Researcher: The target is a bacterial YdhG-like domain-containing protein: MRTLLIAPYFMAMEDDRKLTAPNESHESLFDSVRPAARQRLEAIQAIVEQRVTDAERCVSYGMPAFRKKKIFFYFASFKNHIGIYPPVTEPAALVNELGPYRGLKGNLIFPHGEPLPIDLIGRVADALARQYAQEANA

The starting nanobody, numbered sequentially along its chain, is: ELQLVESGGGLVQAGGSLTVSCAASGFTPVFPIEGWSRQAPGKERELVAYIVLPGRTYYEDTVKGRFTISRDNAKNTLYLQMNSLKPEDTAMYYCARKVIDPSGKLYWGQGTQVTVSG

Co-folded model of the target and the binder:
């Protein structure tokens, strides 16, 4: 019973929608960035929807994201880069290919001043969708 | 394995200030949400403050204006600056950090004691 007394705190932390402002959407979050960064975010949104056709748009932690049962893909514009989360851990060939973009924590970093490798990002979406979104169906 | 270690607790007089820290060691993933909770003797653990990527902050009403949460990205350390401390702020202060993956695993430190004497 005493462990259940902290369950509301865990539920609030586990249900990230309670930590998101009520009106946040992909559109509203994209409205808040510079036009060039917006174009890159829109390109990422498009490739994810093209690759994972049953993905649903959502917002989590104040970031644009995609889910099936669970959220499998987060992307956002930061001051100097676009970030993509969570880390890709498989397959090894993709992880190796992501090396130039992989941060110290495993997240992907795409500097604003460099070309956006959109087809590679599409393959990231596929990998994350396979790994994380399907776990909820087991 | 990821470990969270709080420090900076201690005894302080009412009206005083104190900063508690939470360092992460081992492999450190991205933390989309991280914050502080506290538990006073005989009371339920309560959320005190948290920070959401890229930097939005939230505070429990009784600490708003007195406490400030911040993060040092280079040191991977979370801070809670506590000013104008009151005896009712006496508690064990715990750091909690959530990883950004579909598991959403929540990691806790062991806590650091803050005691405010009247």
């Amino acid at each position: 019973m005493r462990t259940l007394l902290i369950a509301p705190y865990f539920m609030a932390m586990e249900d990230d929608r309670k930590l998101t402002a009520p009106n946040e959407s992909h559109e509203s979050l994209f409205d808040s960035v510079r036009p060039a960064a917006r174009q890159r975010l829109e390109a990422i949104q498009a490739i994810v929807e093209q690759r994972v056709t049953d993905a649903e748009r959502c917002v989590s932690y104040g970031m644009p994201a995609f889910r099936k049962k669970k959220i499998f893909f987060y992307f956002a514009s930061f001051k100097n880069h676009i970030g993509i989360y969570p880390p890709v851990t498989e397959p090894a060939a993709l992880v190796n290919e992501l090396g130039p973009y992989r941060g110290l924590k495993g997240n992907l970093i795409f500097p604003h001043g460099e070309p956006l490798p959109i087809d590679l990002i599409g393959r990231v979406a596929d990998a994350l969708a396979r790994q994380y979104a399907q776990e909820a169906n087991a | 394995e990821l470990q969270l270690v709080e420090s900076g607790g201690g005894l302080v007089q009412a009206g005083g200030s104190l900063t508690v820290s939470c360092a992460a060691s081992g492999f450190t993933p991205v933390f989309p949400i991280e914050g502080w909770s506290r538990q006073a003797p005989g009371k339920e653990r309560e959320l005190v403050a948290y920070i959401v990527l890229p930097g939005r902050t939230y505070y429990e009403d009784t600490v708003k204006g007195r406490f400030t949460i911040s993060r040092d990205n280079a040191k991977n350390t979370l801070y809670l600056q506590m000013n104008s401390l009151k005896p009712e702020d006496t508690a064990m202060y715990y750091c909690a950090r959530k990883v950004i993956d579909p598991s959403g695993k929540l990691y806790w430190g062991q806590g650091t004691q803050v005691t405010v004497s009247g």

Modeller: All structures and binding outcomes here are computed predictions, with no measurements behind them.

Researcher: How does the nanobody fare with L53R in CDR2 and P102Y in CDR3?

Modeller: It ranks lower than the start, which is kept. L53 originally rests against target F78, and P102 against target K70 and Y132. Adding charge beside an aromatic ring or replacing a rigid proline could be costly, but the mutant has no reliable placement to show what happens.

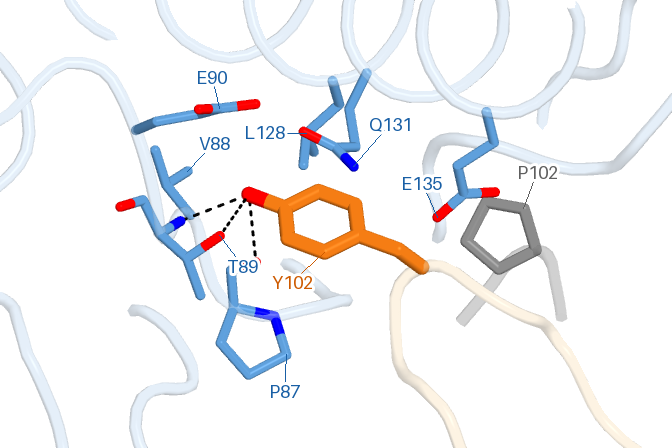
P102Y is shown near target P87, L128, Q131 and E135, with the old side chain gray, the new one orange and target residues blue. Here and below, any dashes link polar atoms that lie close in one sampled model; the text goes by what most predictions agree on, which may be fewer bonds.

Researcher: What about I33Q in CDR1 with I100L in CDR3?

Modeller: This pair underperforms the start in silico. Binder I33 normally touches target M13, L19 and Y61, while I100 lies among target Y61, Y74 and Y85. Polar glutamine may suit its hydrophobic surroundings poorly, though the mutant's binding geometry is too uncertain to tell.

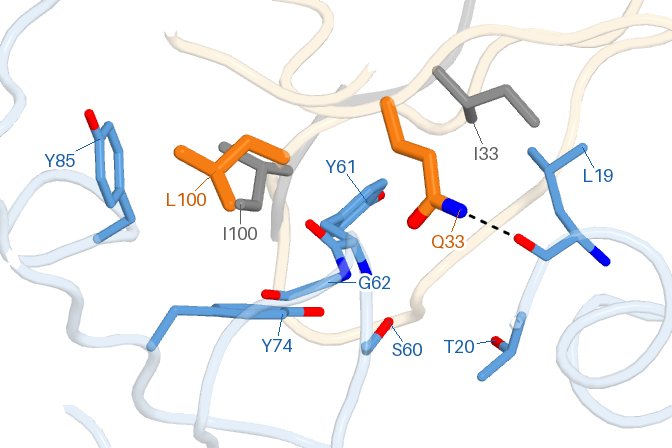
I100L and I33Q are shown with target L19, Y61, Y74 and Y85.

Researcher: And V30I with I33L, both in CDR1?

Modeller: That mutant ranks higher and becomes the best design so far. I30 keeps valine's contacts with target Y85, K105 and N107 and also reaches P87, plausibly through its extra carbon. L33 retains target M13, L19 and Y61. Elsewhere, binder I100 gains target P86, while binder L53 leaves target F78. Better hydrophobic fit may explain the gain, but neither substitution can be credited alone.

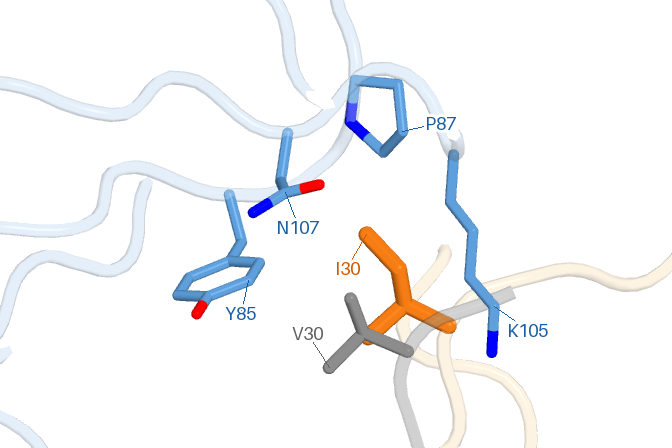
V30I is shown with target Y85, P87, K105 and N107.

Researcher: On that background, what do I30W, L33Y and CDR3's D101L do?

Modeller: They are predicted to weaken binding greatly and are dropped. Binder D101 only grazes target P86 and Y132, whereas I30 and L33 already fit against the target. Large rings may crowd those CDR1 sites, although no dependable model of the complex emerges to confirm it.

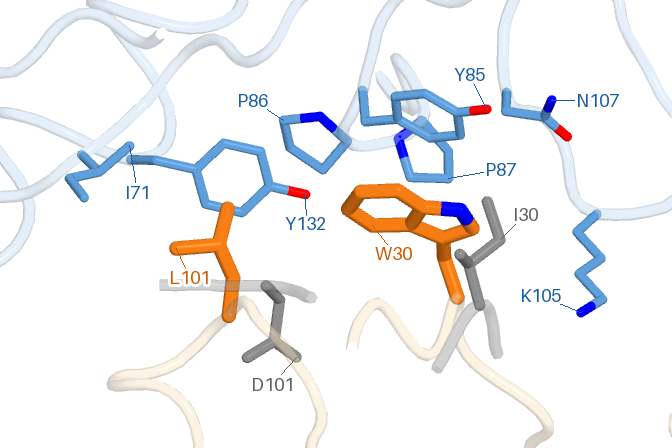
I30W and D101L appear with target Y85, P86, K105 and Y132.

Researcher: How about L33N with L106V in CDR3?

Modeller: It ranks far below the best design so far. Binder L33 and L106 both lean on target M13, with L106 also meeting target E14. A polar asparagine and a shorter valine could strip nonpolar cover from that methionine, but their contacts cannot be modelled with confidence.

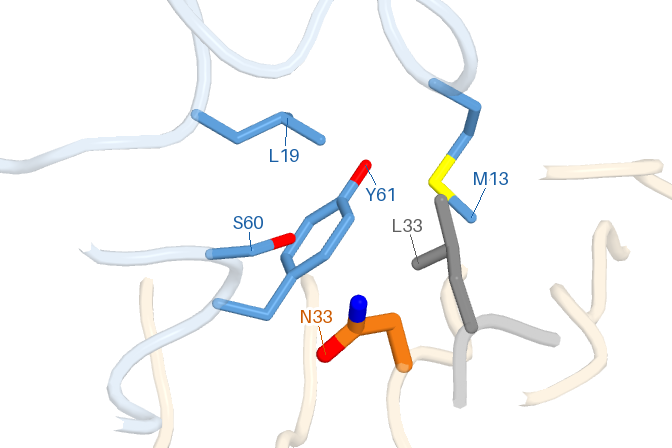
L33N is shown with target M13, L19, S60 and Y61.

Researcher: What happens with V52T in CDR2 and K98R in CDR3?

Modeller: The mutant outperforms the best design so far by a wide margin in silico, and both substitutions carry forward. T52 touches target Y61 as valine does. Where K98 only skims the surface, R98 hydrogen-bonds to the target's M13 backbone, lies against E14 and Y61, and forms a salt bridge with D16. Arginine's broad, positive tip plausibly suits this acidic stretch, though its effect is not isolated. Binder L53 and P54 also gain target M63, while P54 loses target F78 and P102 loses target K70.

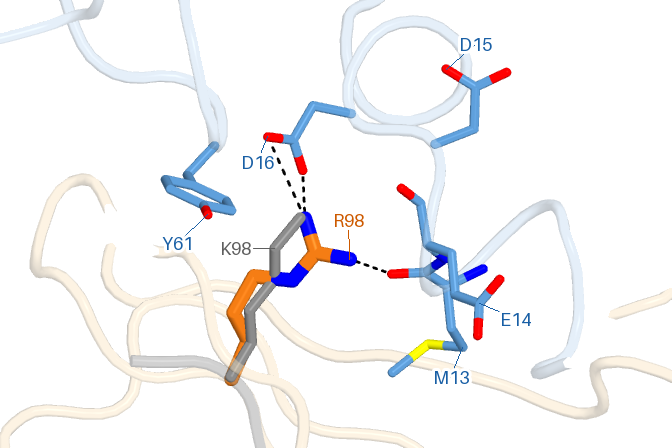
K98R is shown with target M13, E14, D15, D16 and Y61.

Researcher: And I30N with P54A in CDR2?

Modeller: These are predicted to impair binding, so neither stays. N30 adds a hydrogen bond to target N107 but gives up target P87. A54 only brushes target M63, where proline sits snugly, and binder R98 loses its salt bridge to target D16. The new hydrogen bond apparently cannot repay those losses.

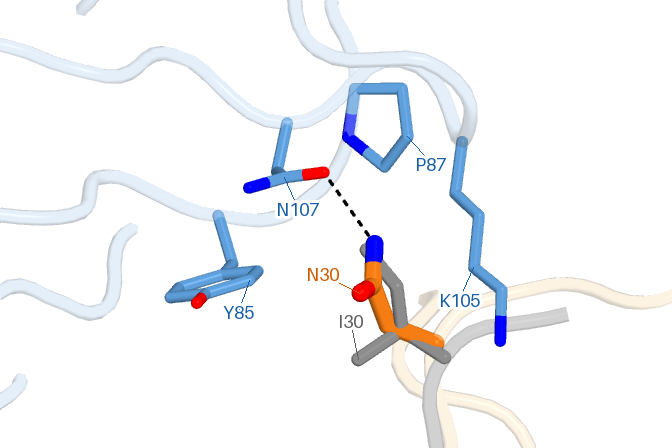
I30N appears with target Y85, P87, K105 and N107.

Researcher: What comes of L33D, R98K and I100L together?

Modeller: That combination ranks far lower. D33 keeps target Y61 but loses M13 and L19. K98 also keeps only target Y61, without arginine's hydrogen bond and salt bridge, while L100 adds Y61 to its neighbours. The nanobody shifts, and its framework L47 leaves target M13. A carboxylate at a hydrophobic patch is a plausible contributor.

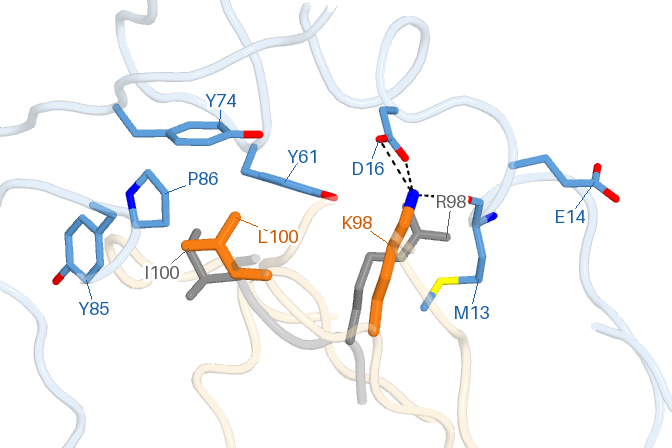
I100L and R98K are shown with target M13, D16, Y61, Y74 and Y85.

Researcher: How do P32A in CDR1, Y50M in CDR2 and R98K fare?

Modeller: They are predicted to improve binding, making this the best design so far. A32 stays against target Y61. Y50 touches only target L19, whereas flexible M50 spreads across target M13, K18 and L19. K98 trades arginine's network for a hydrogen bond to target Y61. Methionine's wider packing may contribute, but the substitutions are not separated. Evidently a design can advance without the salt bridge to target D16.

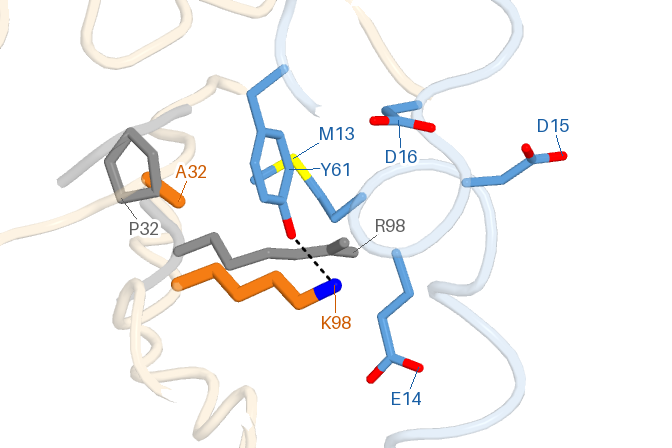
R98K and P32A are shown with target M13, E14, D16 and Y61.

Researcher: From there, what about T52I and L53M in CDR2?

Modeller: The pair underperforms severely in silico. I52 keeps target Y61 but loses L19, and M53 keeps target M63 and Y85 but loses F78. Binder I100 also parts from target P86. Both new residues are hydrophobic, so shape seems to matter here beyond nonpolar character.

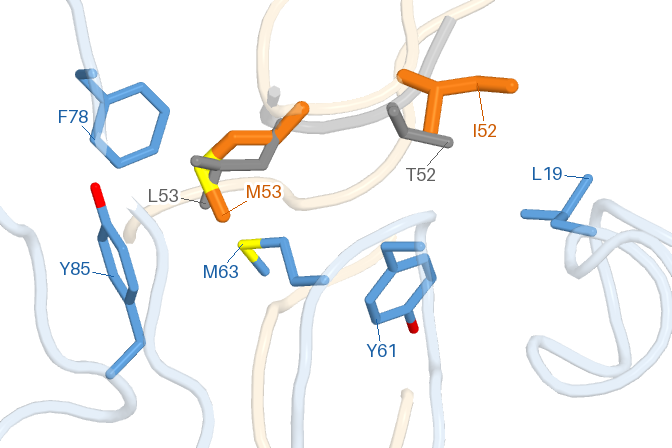
L53M and T52I appear with target L19, Y61, M63, F78 and Y85.

Researcher: And L53F with R56K, in the same loop?

Modeller: This mutant is predicted to weaken binding sharply. F53 keeps leucine's partners, target M63, F78 and Y85. R56, however, lies along target L19, hydrogen-bonds to its backbone and forms a salt bridge with target E24, while K56 makes no lasting contact. Binder T28 also loses its hydrogen bond to target K105. Positive charge alone seems a poor replacement for arginine's reach and bonding geometry, though F53 may share the cost.

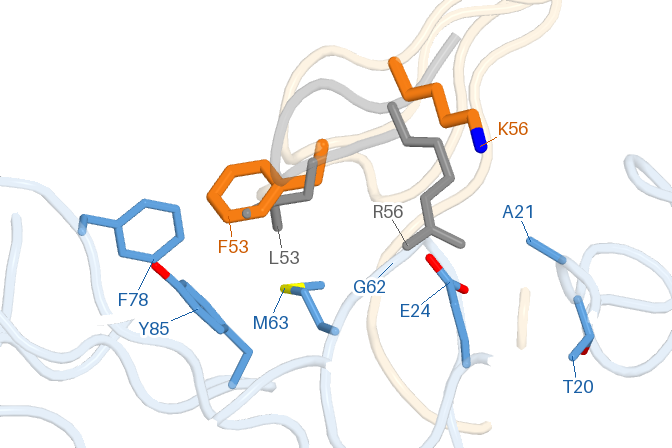
L53F and R56K are shown with target E24, M63, F78 and Y85.

Researcher: What do I30V and L33Q give?

Modeller: They rank lower than the best design so far. V30 touches target Y85, K105 and N107, as I30 does in this background. Q33 hydrogen-bonds to the target's M13 backbone and keeps Y61, but surrenders leucine's packing against M13 and L19. Binder A96 and W108 pick up target M13, seemingly without making up the difference.

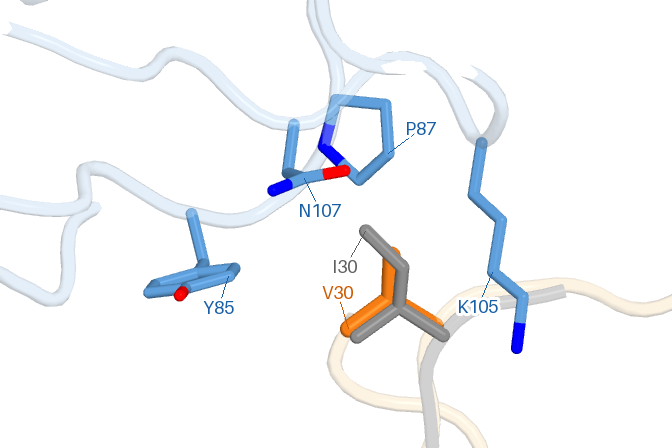
I30V is shown with target Y85, P87, K105 and N107.

Researcher: How about I30N with A96T and I100Y in CDR3?

Modeller: The mutant ranks much lower. Beforehand, A96 hardly reaches target M13, and I100 nestles against target Y74, Y85 and P86. Tyrosine may be too bulky there, and N30 offers less nonpolar surface to target Y85. Without a trustworthy bound arrangement, both ideas remain conjecture.

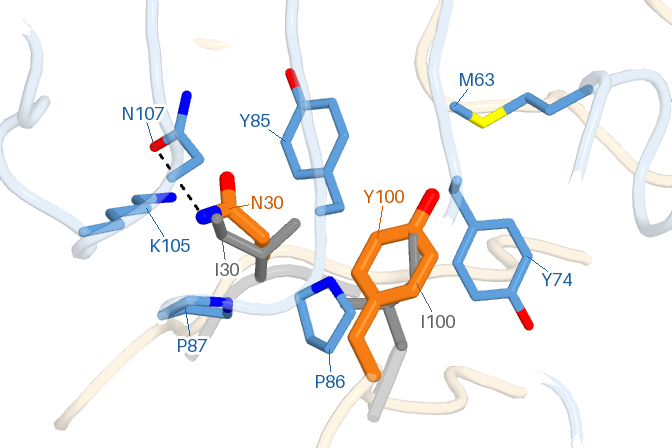
I100Y and I30N appear with target Y74, Y85, P86, K105 and N107.

Researcher: What is the effect of T57N in CDR2 with K98D?

Modeller: They are predicted to impair binding heavily. N57 loses threonine's faint touch on target L19, while D98 still hydrogen-bonds to target Y61. Binder L33 loses target M13, and binder P102 gains target P86. These modest changes hardly explain so large a drop. Repulsion between D98 and the target's E14, D15 and D16 is a reasonable inference.

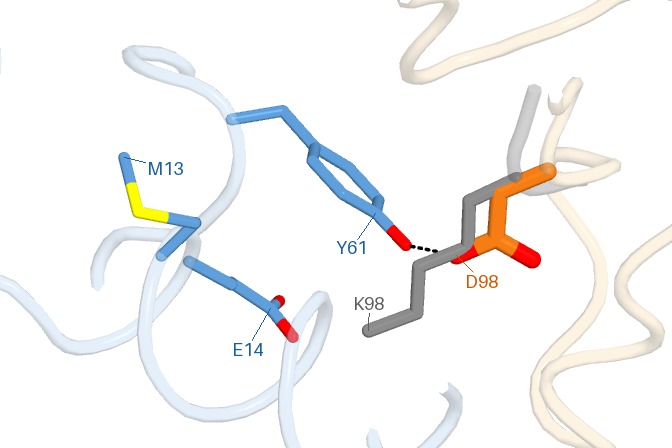
K98D is shown with target M13, E14 and Y61.

Researcher: And I30Y, A32F and P102V?

Modeller: Together they underperform by a large margin in silico. Binder I30 sits against target Y85, K105 and N107, A32 against target Y61, and P102 against target Y132. Aromatic rings could overfill the CDR1 sites, and losing proline could loosen CDR3, but the prediction does not settle where this mutant sits.

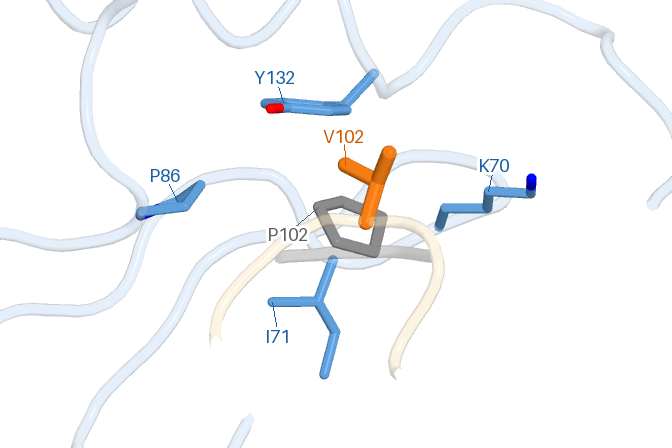
P102V, with the mutant laid onto the earlier design's pose, is shown near target K70, I71, P86 and Y132.

Researcher: What about I30V, A32P and I100L?

Modeller: This set ranks lower. Each position keeps its target partners, so the direct contacts do not explain the result. Elsewhere, binder P102 gains target E135, and binder T28 loses its hydrogen bond to target K105, which may reflect a subtle change in how the loops sit.

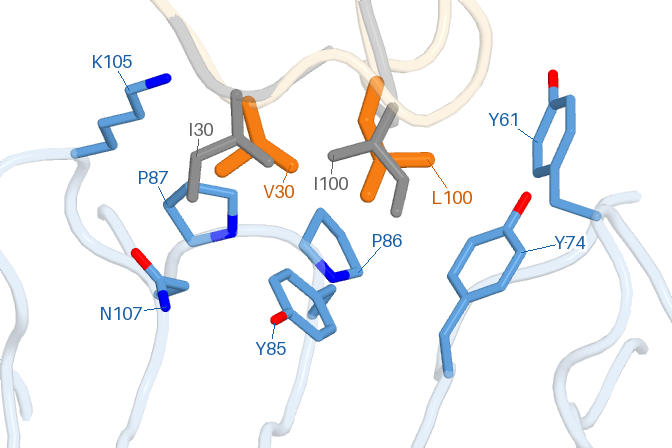
I100L and I30V are shown with target Y74, Y85, P86, K105 and N107.

Researcher: How do L33K and G35Y in CDR1 fare alongside T57V?

Modeller: They are predicted to weaken binding. K33 keeps target Y61 but exchanges packing against M13 and L19 for a hydrogen bond to the target's A12 backbone and a salt bridge with D16. Y35 merely grazes target A12, as glycine does M13, and V57 loses the light contact with target L19. Binder T52 gains a hydrogen bond to the target's Y61 backbone, and K98 a salt bridge to target D16, yet binder L47, M50 and L106 all leave target M13. The added polar bonds seem not to compensate for uncovering that methionine.

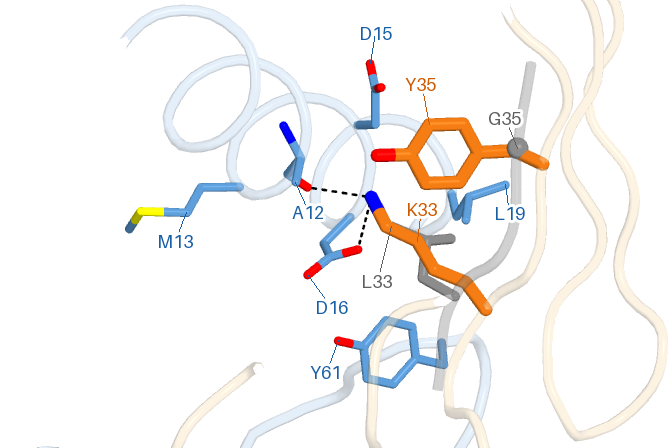
L33K and G35Y appear with target A12, M13, D16, L19 and Y61.

Researcher: What happens with I30Y, CDR2's Y58Q and I100M?

Modeller: That mutant ranks far below the best design so far. Y30 keeps target Y85 and N107 but loses K105, which also loses its hydrogen bond with binder T28. Q58 only skims target K18 and L19, where tyrosine rests on K18. M100 retains target Y74 and Y85 but swaps P86 for M63. Poorer fit at several sites may add up.

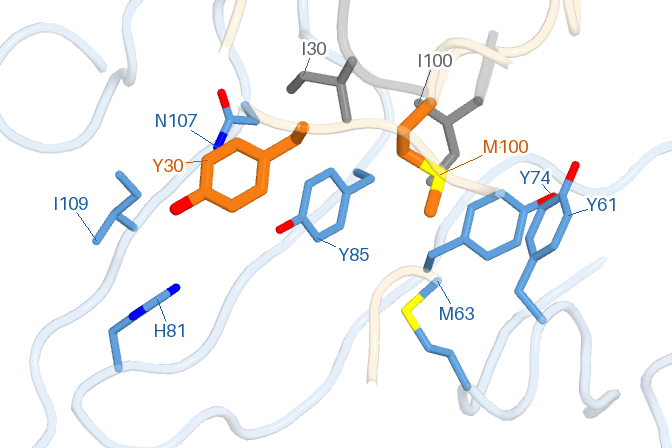
I100M and I30Y are shown with target M63, Y74, Y85 and N107.

Researcher: Which design is best overall?

Modeller: The one carrying V30I, P32A, I33L, Y50M and V52T, with position 98 back at lysine. It ranks far higher than the start, and its interface is predicted with confidence. Its sequence is: ELQLVESGGGLVQAGGSLTVSCAASGFTPIFALEGWSRQAPGKERELVAMITLPGRTYYEDTVKGRFTISRDNAKNTLYLQMNSLKPEDTAMYYCARKVIDPSGKLYWGQGTQVTVSG

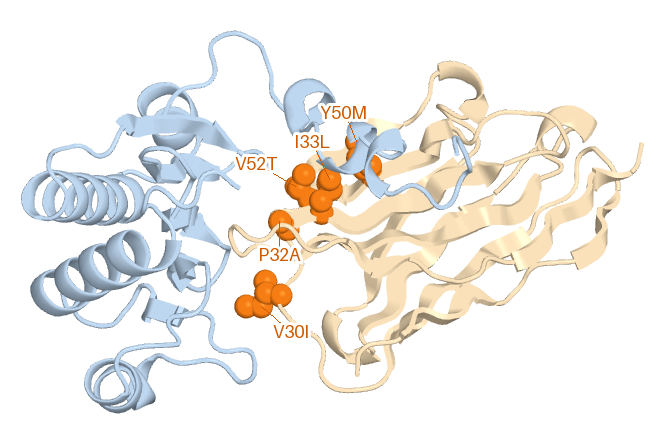
The final complex is shown with the target pale blue, the binder pale orange and side chains that differ from the start as orange spheres.

Researcher: So what does this target want from a binder?

Modeller: Substitutions always come in groups here, so preferences at single positions are inferences. The predictions favor hydrophobic cover over target M13 and L19, supplied by leucine at binder position 33 and methionine at 50, with L47 and L106 helping on M13. Around target Y61, they favor compact residues, alanine at 32 and threonine at 52, plus a positive hydrogen-bond donor, lysine or arginine, at 98.

Around target Y85, they favor branched aliphatic side chains: isoleucine at binder positions 30 and 100, and leucine at 53. The polar anchors to keep are binder R56, paired with target E24 and the L19 backbone, and binder T28 and framework N76, hydrogen-bonded to target K105.

The predictions disfavor mutants with polar or charged residues at binder position 33, aromatic bulk at 30, 32, 33 or 100, or an acid at 98. Even conservative swaps such as R56K and I100L appear only in lower-ranked mutants, and extra hydrogen bonds or salt bridges look a poor trade when they cost hydrophobic packing.